Researcher: A tryptophan near the end of the target chain stands out at this site. The target is a glycosyl transferase family 3 N-terminal domain-containing protein from Gammaproteobacteria, and its partner is a 92-residue minibinder.

Target sequence: MQDDDIMTGEMLVEAVENQLADGNPIKVKETLMRLVMTGTPREEAIEMIACALSVEVFDVAKNEGEFNLKRYSENLDALPEMPWEADV

Starting binder: MTKLELMIEILKAIEEVLMEEGPENPGIRELLKQTRKAKEEAERAHAAGKERGWVRALLDVFFIVFNIEMDPSVSDEAVEEIKRRIRALRAQ

Structure prediction before any mutation:
């Protein structure tokens, strides 16, 4: 059995929860607090943050790029307006 | 069409393309399993009136499309057909 199984959204939700627990990056915690205070339930806010994180994760995986913290921060600021990852 | 309903239709379209691609292939079978799980979760949210379930469904769609793009079992034609169907559904 290999551990190169299909990637899932649950993996990124867990990563966001770890960022919150560590307080790093602080922007994630600030974004969560803003979303909750403006009416987004916590679980859904975490999922929105995970969508923003996925942009960076997919870019790194597809293009051998580097994690772009500026882009991540900008996408976090735009929430609840969601990034569309795929060019269709 | 609500955002959640759109996600369900996208997941149905992905499922259809993967079925045509060859569900006997182990890679395709795993992608189908992921797609069906996401579709069923979105359908449960819809039946429960949980409109914000579209956020989780979108996250699932992002991962499913990513996994399909990276899987050598999926032909370039199938990837392009999936993207075409998603674009058409978003344009409605």
């Amino acid at each position: 059995m290999q551990d190169d199984d299909i990637m899932t959204g649950e993996m990124l939700v867990e990563a966001v929860e770890n960022q919150l627990a560590d307080g790093n990056p602080i922007k994630v915690k600030e974004t969560l607090m803003r979303l909750v205070m403006t009416g987004t339930p916590r679980e859904e806010a975490i999922e929105m943050i995970a969508c923003a994180l996925s942009v960076e994760v997919f870019d790194v995986a597809k293009n051998e790029g580097e994690f772009n913290l500026k882009r991540y921060s900008e996408n976090l600021d735009a929430l609840p307006e969601m990034p569309w990852e795929a060019d269709v | 069409m609500t955002k959640l309903e759109l996600m369900i239709e996208i997941l149905k379209a992905i499922e259809e393309v993967l079925m045509e691609e060859g569900p006997e292939n182990p890679g395709i079978r795993e992608l189908l399993k992921q797609t069906r799980k996401a579709k069923e979760e979105a359908e449960r949210a819809h039946a429960a009136g949980k409109e914000r379930g579209w956020v989780r469904a979108l996250l699932d769609v992002f991962f499913i499309v990513f996994n399909i793009e990276m899987d050598p079992s999926v032909s370039d034609e199938a990837v392009e057909e999936i993207k075409r169907r998603i674009r058409a559904l978003r344009a409605q």

How do they fit together?

Modeller: Binder helix 3 forms most of the interface, helix 2 meets the target's N-terminal region, and helices 1, 3 and 4 converge on that tryptophan, W84. All structures and binding effects here are computed, with no experimental measurements behind them.

Researcher: What does the substitution R90F do in binder helix 4?

Modeller: It is predicted to impair binding. The arginine lies against target W84, but the mutant has no reliable placement, so what phenylalanine does there is unclear.

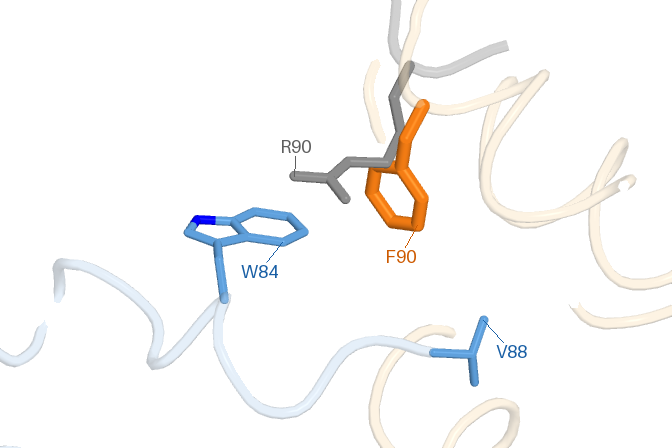
R90F near target W84 and V88, with the old side chain gray, the new one orange and target residues blue. These views use one predicted model apiece and draw its polar contacts as dashes; the text follows the consensus of the predictions, so the two can differ.

Researcher: And F66I, in helix 3?

Modeller: That is predicted to destabilize the complex greatly. The phenylalanine spans target M7, F58, A61 and K62. The mutant's arrangement is uncertain, but a smaller, branched isoleucine probably cannot cover the same surface.

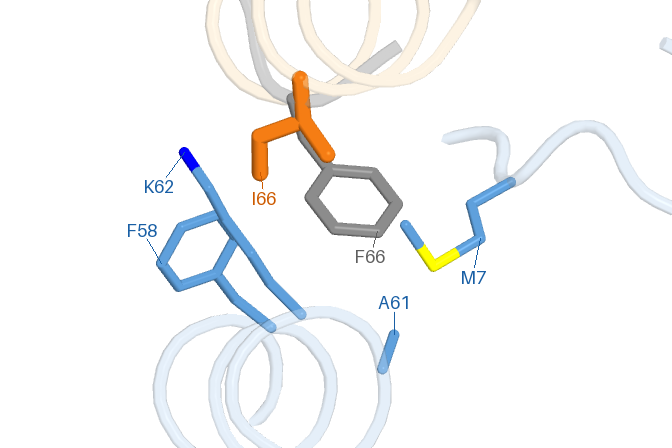
F66I with target M7, F58, A61 and K62.

Researcher: What about R90K?

Modeller: Predicted binding is about the same, so the starting design remains the incumbent. Lysine, also long and positively charged, rests against target W84 as arginine does.

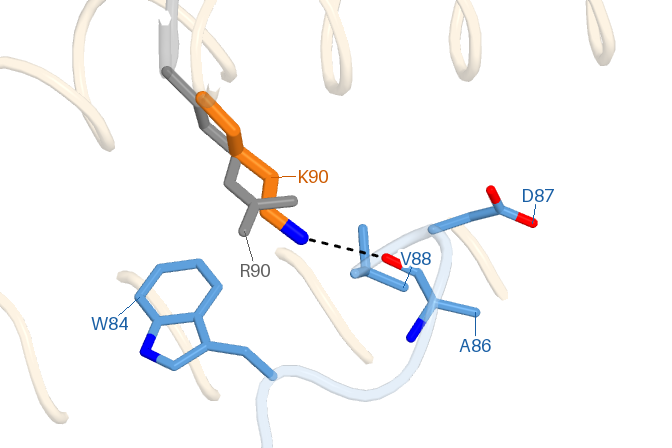
R90K beside target W84, A86, D87 and V88.

Researcher: How does E30R, in helix 2, fare?

Modeller: It is predicted to leave stability essentially unchanged. Arginine keeps the glutamate's contact with target I6 and adds target D3, while binder F62 picks up target C51. Reversing the charge brings no clear benefit, even beside an aspartate.

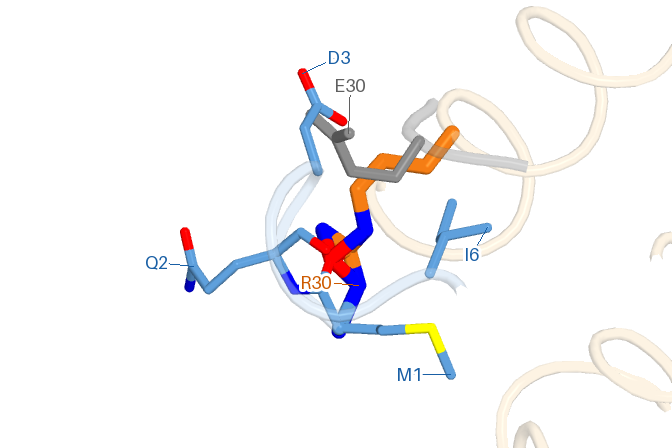
E30R with target M1, Q2, D3 and I6.

Researcher: And E30I at the same position?

Modeller: This mutant is predicted to improve binding and becomes the incumbent. Isoleucine touches target M1 and Q2 as well as I6, and a nonpolar side chain plausibly suits that hydrophobic neighbour better than a charged one. Binder F62 again gains target C51, but that also happens with E30R, so it is unlikely to explain the advantage.

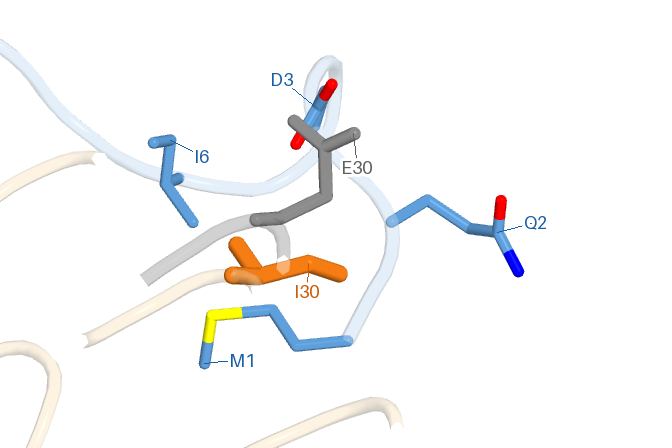
E30I with target M1, Q2, D3 and I6.

Researcher: With E30I carried forward, what does R90F do?

Modeller: It is predicted to impair binding severely. Arginine's contact with target W84 again gives way to a complex that cannot be modelled with confidence. A rigid, uncharged ring seems a poor replacement in either background.

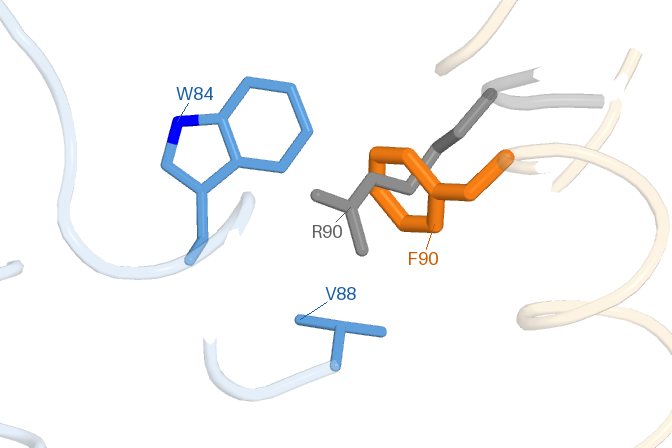
R90F near target W84 and V88.

Researcher: What happens with I30L?

Modeller: Little change in binding is predicted, and isoleucine stays. Leucine holds on to target I6 while trading M1 and Q2 for D3, suggesting that nonpolar character matters more here than exact shape.

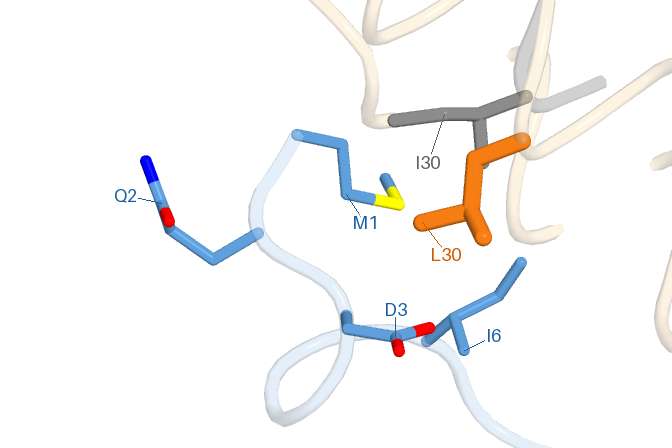
I30L beside target M1, Q2, D3 and I6.

Researcher: How about L59W, in helix 3?

Modeller: Tryptophan is predicted to destabilize the complex sharply. Leucine nestles against target G9, A50 and C51, small residues that allow a close approach. An indole ring may be too bulky, though there is no trustworthy mutant structure to confirm a clash.

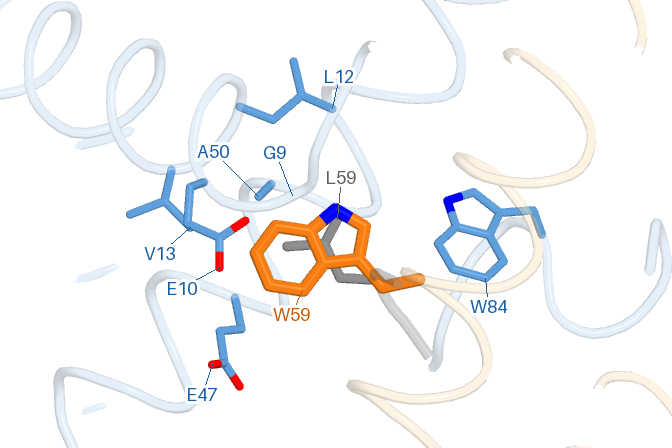
L59W among target G9, L12, V13 and A50.

Researcher: What does R90M give?

Modeller: It is predicted to impair binding. Methionine touches target W84 just as arginine does, so that contact does not explain the loss. Since lysine is tolerated and phenylalanine is not, positive charge may be what counts.

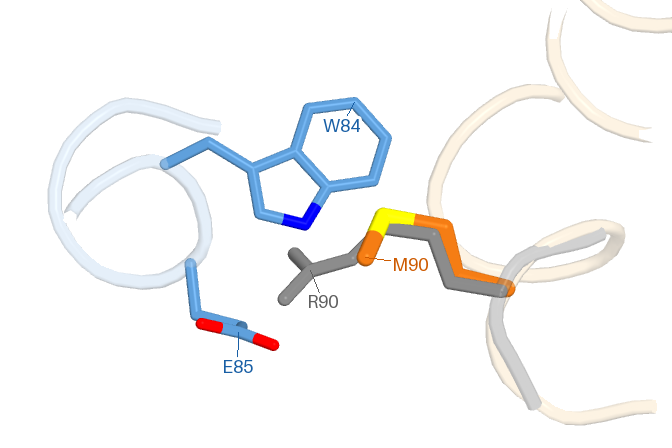
R90M with target W84 and E85.

Researcher: And M70E, in helix 3?

Modeller: The substitution is predicted to destabilize the complex. Methionine grazes target A61 and K62, whereas glutamate only brushes K62. Such marginal contacts offer little explanation, but an acid near a lysine is no guarantee of a useful salt bridge.

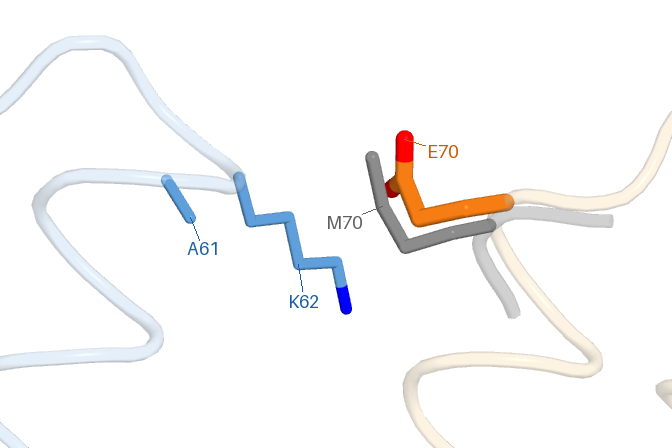
M70E beside target A61 and K62.

Researcher: What is the effect of I10V, in helix 1?

Modeller: Predicted binding hardly moves, and the incumbent stays. The shorter valine loses isoleucine's faint contact with target W84, while binder I86 comes to lie against that ring.

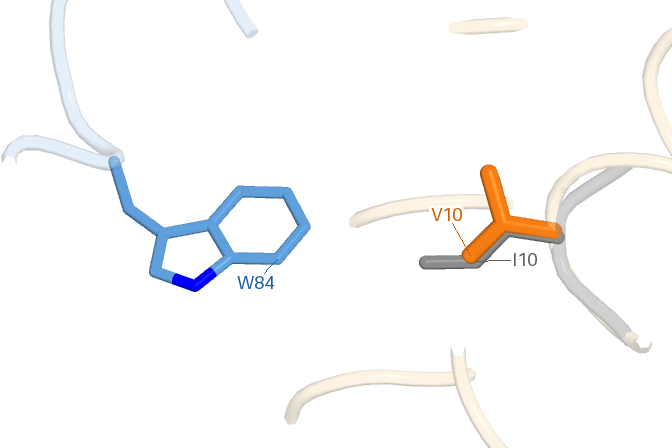
I10V near target W84.

Researcher: How does L59I compare with the incumbent?

Modeller: It is predicted to impair binding greatly. Leucine's fit against target G9, A50 and C51 is replaced by an uncertain binding mode. Isoleucine has the same size but branches nearer the backbone, so this result, together with L59W, suggests a strict shape requirement.

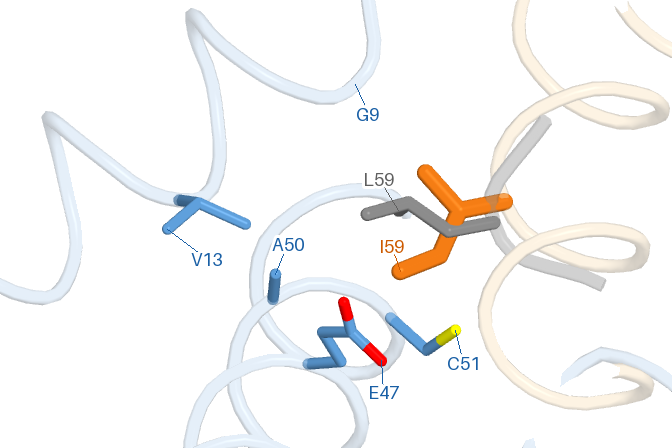
L59I among target G9, V13, A50 and C51.

Researcher: What about F62R, in helix 3?

Modeller: It is predicted to improve binding greatly, making this mutant the incumbent. Phenylalanine lies against target C51, F58 and W84; arginine keeps F58 and forms a hydrogen bond to target S54. Its long stem can provide packing while its polar tip engages a hydroxyl, which may explain the gain.

The surroundings shift too. Binder M7, L58 and R90 all lose contact with target W84, while binder L58 gains target E85 and binder R56 settles against target E10. The benefit may therefore extend beyond the hydrogen bond, and enclosing the tryptophan appears unnecessary.

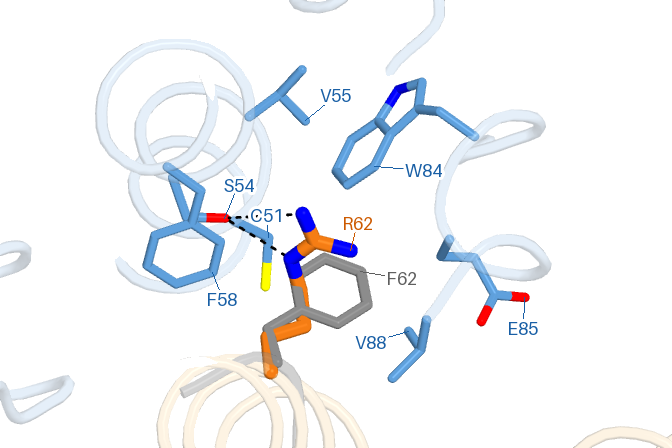
F62R with target C51, S54, F58 and W84.

Researcher: On E30I/F62R, what does R52Y in helix 3 do?

Modeller: Tyrosine is predicted to stabilize the complex and is carried forward. It preserves arginine's contacts with target P41 and E44 and also reaches T40. Aromatic rings often sit well against proline, so its flat face may cover this loop better.

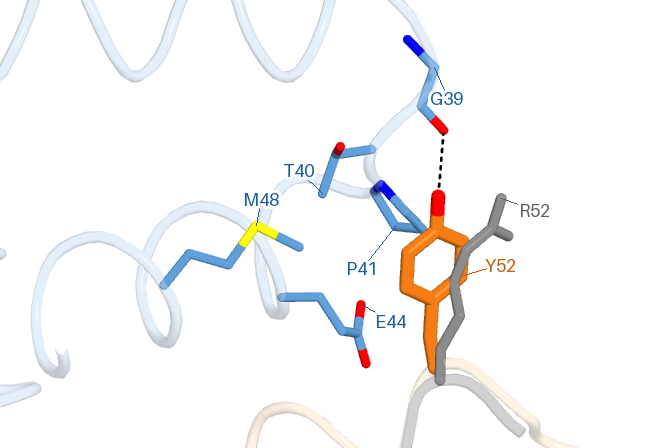
R52Y beside target T40, P41 and E44.

Researcher: And F63V, further along that helix?

Modeller: This is predicted to improve binding and joins the incumbent. Phenylalanine contacts target M7, T8, G9, L12 and F58, of which valine keeps M7, T8 and F58. Binder L59 now reaches target L12, binder N67 lies against target M7, and binder K37 forms a salt bridge with target E10.

In exchange, binder K33 loses its salt bridge to target D3, and binder R56 and R62 lose packing with target E10 and F58, respectively. The smaller side chain may let its neighbours seat better overall.

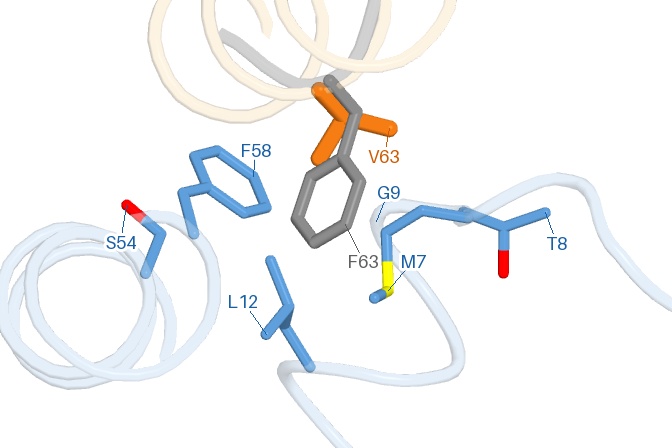
F63V among target M7, T8, G9, L12 and F58.

Researcher: What comes of V65R, also in helix 3?

Modeller: Stability is predicted to stay much the same, so valine remains. Neither side chain makes lasting contact with the target.

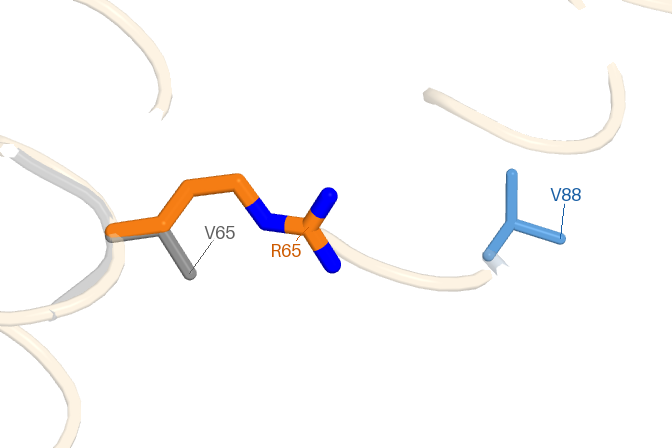
V65R with target V88.

Researcher: How about V55A, in the same helix?

Modeller: It is predicted to be roughly neutral for binding and is not kept. Alanine retains valine's contacts with target E44 and M48 but loses E47. Binder Y52 gains target M48, binder R62 gains target C51, and binder R56 swaps its salt bridge to target E47 for a backbone hydrogen bond. These adjustments may offset one another.

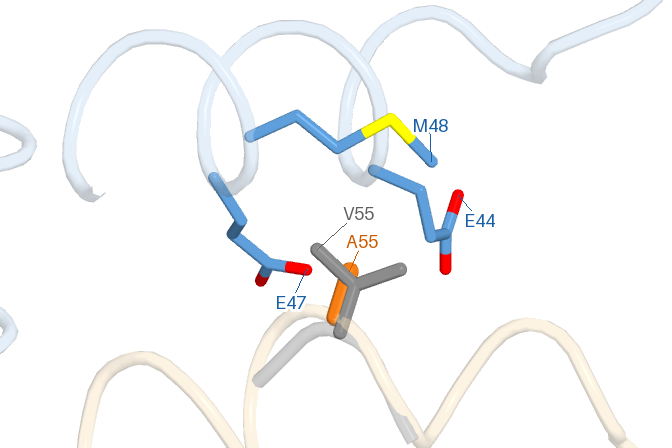
V55A beside target E44, E47 and M48.

Researcher: And R56Q, next door?

Modeller: No appreciable change in binding is predicted, and arginine stays. Glutamine gives up the salt bridges to target E10 and E47, but still lies against E47 and makes a backbone hydrogen bond with it. Binder R62 gains target C51, while binder L59 loses target L12. The bridges may contribute little net energy, as is common where water competes for charges.

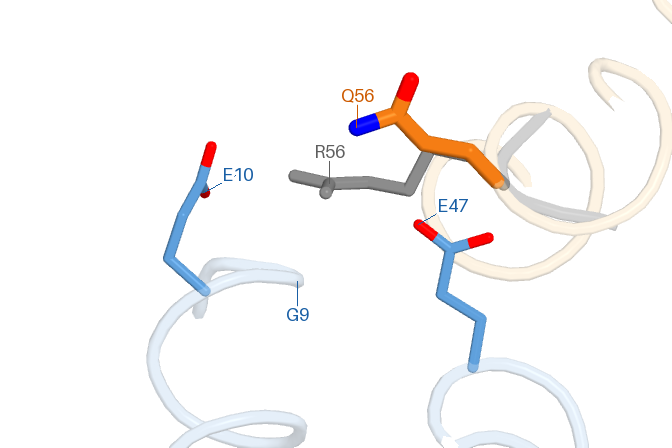
R56Q with target G9, E10 and E47.

Researcher: What does R90K do in this background?

Modeller: It is predicted to leave the complex about as stable, so the incumbent stands. Arginine now lies along target E85 and forms a salt bridge with it. Lysine keeps the bridge, hydrogen bonds to that residue's backbone and touches target V88. Either positive side chain seems to serve.

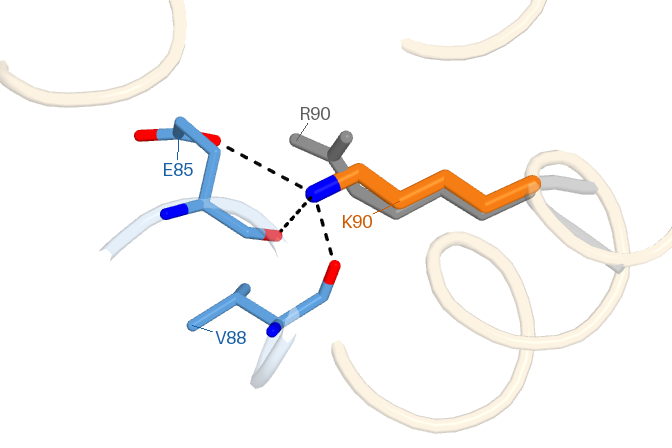
R90K beside target E85 and V88.

Researcher: Which design comes out best overall?

Modeller: E30I/R52Y/F62R/F63V, which is predicted to improve binding greatly over the start and has a confidently modelled interface.

Its sequence is: MTKLELMIEILKAIEEVLMEEGPENPGIRILLKQTRKAKEEAERAHAAGKEYGWVRALLDVRVIVFNIEMDPSVSDEAVEEIKRRIRALRAQ

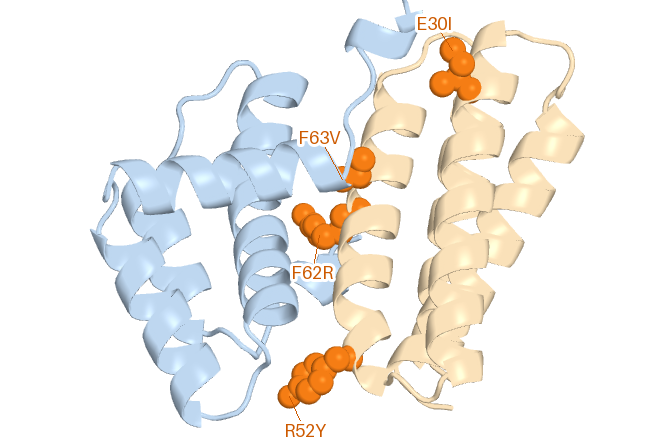
The whole final complex, with the target pale blue, the binder pale orange and the side chains of E30I/R52Y/F62R/F63V as orange spheres.

Researcher: What does this target want from a binder?

Modeller: The predictions favor a closely fitted helix 3. That means leucine at binder position 59 against target G9, L12, A50 and C51, phenylalanine at 66 across target M7, F58, A61 and K62, and a compact valine at 63. At 62 they favor arginine, which can reach the hydroxyl of target S54.

Around that core, they favor isoleucine or leucine at binder position 30 beside target I6, tyrosine at 52 over target T40 and P41, and arginine or lysine at 90 near target E85. Binder positions 10, 55, 56 and 65 look more forgiving, on the evidence of a single substitution each.

For predicted binding, the binder changes to avoid are tryptophan or isoleucine at 59, isoleucine in place of the ring at 66, glutamate at 70, and a hydrophobic residue in place of the positive charge at 90.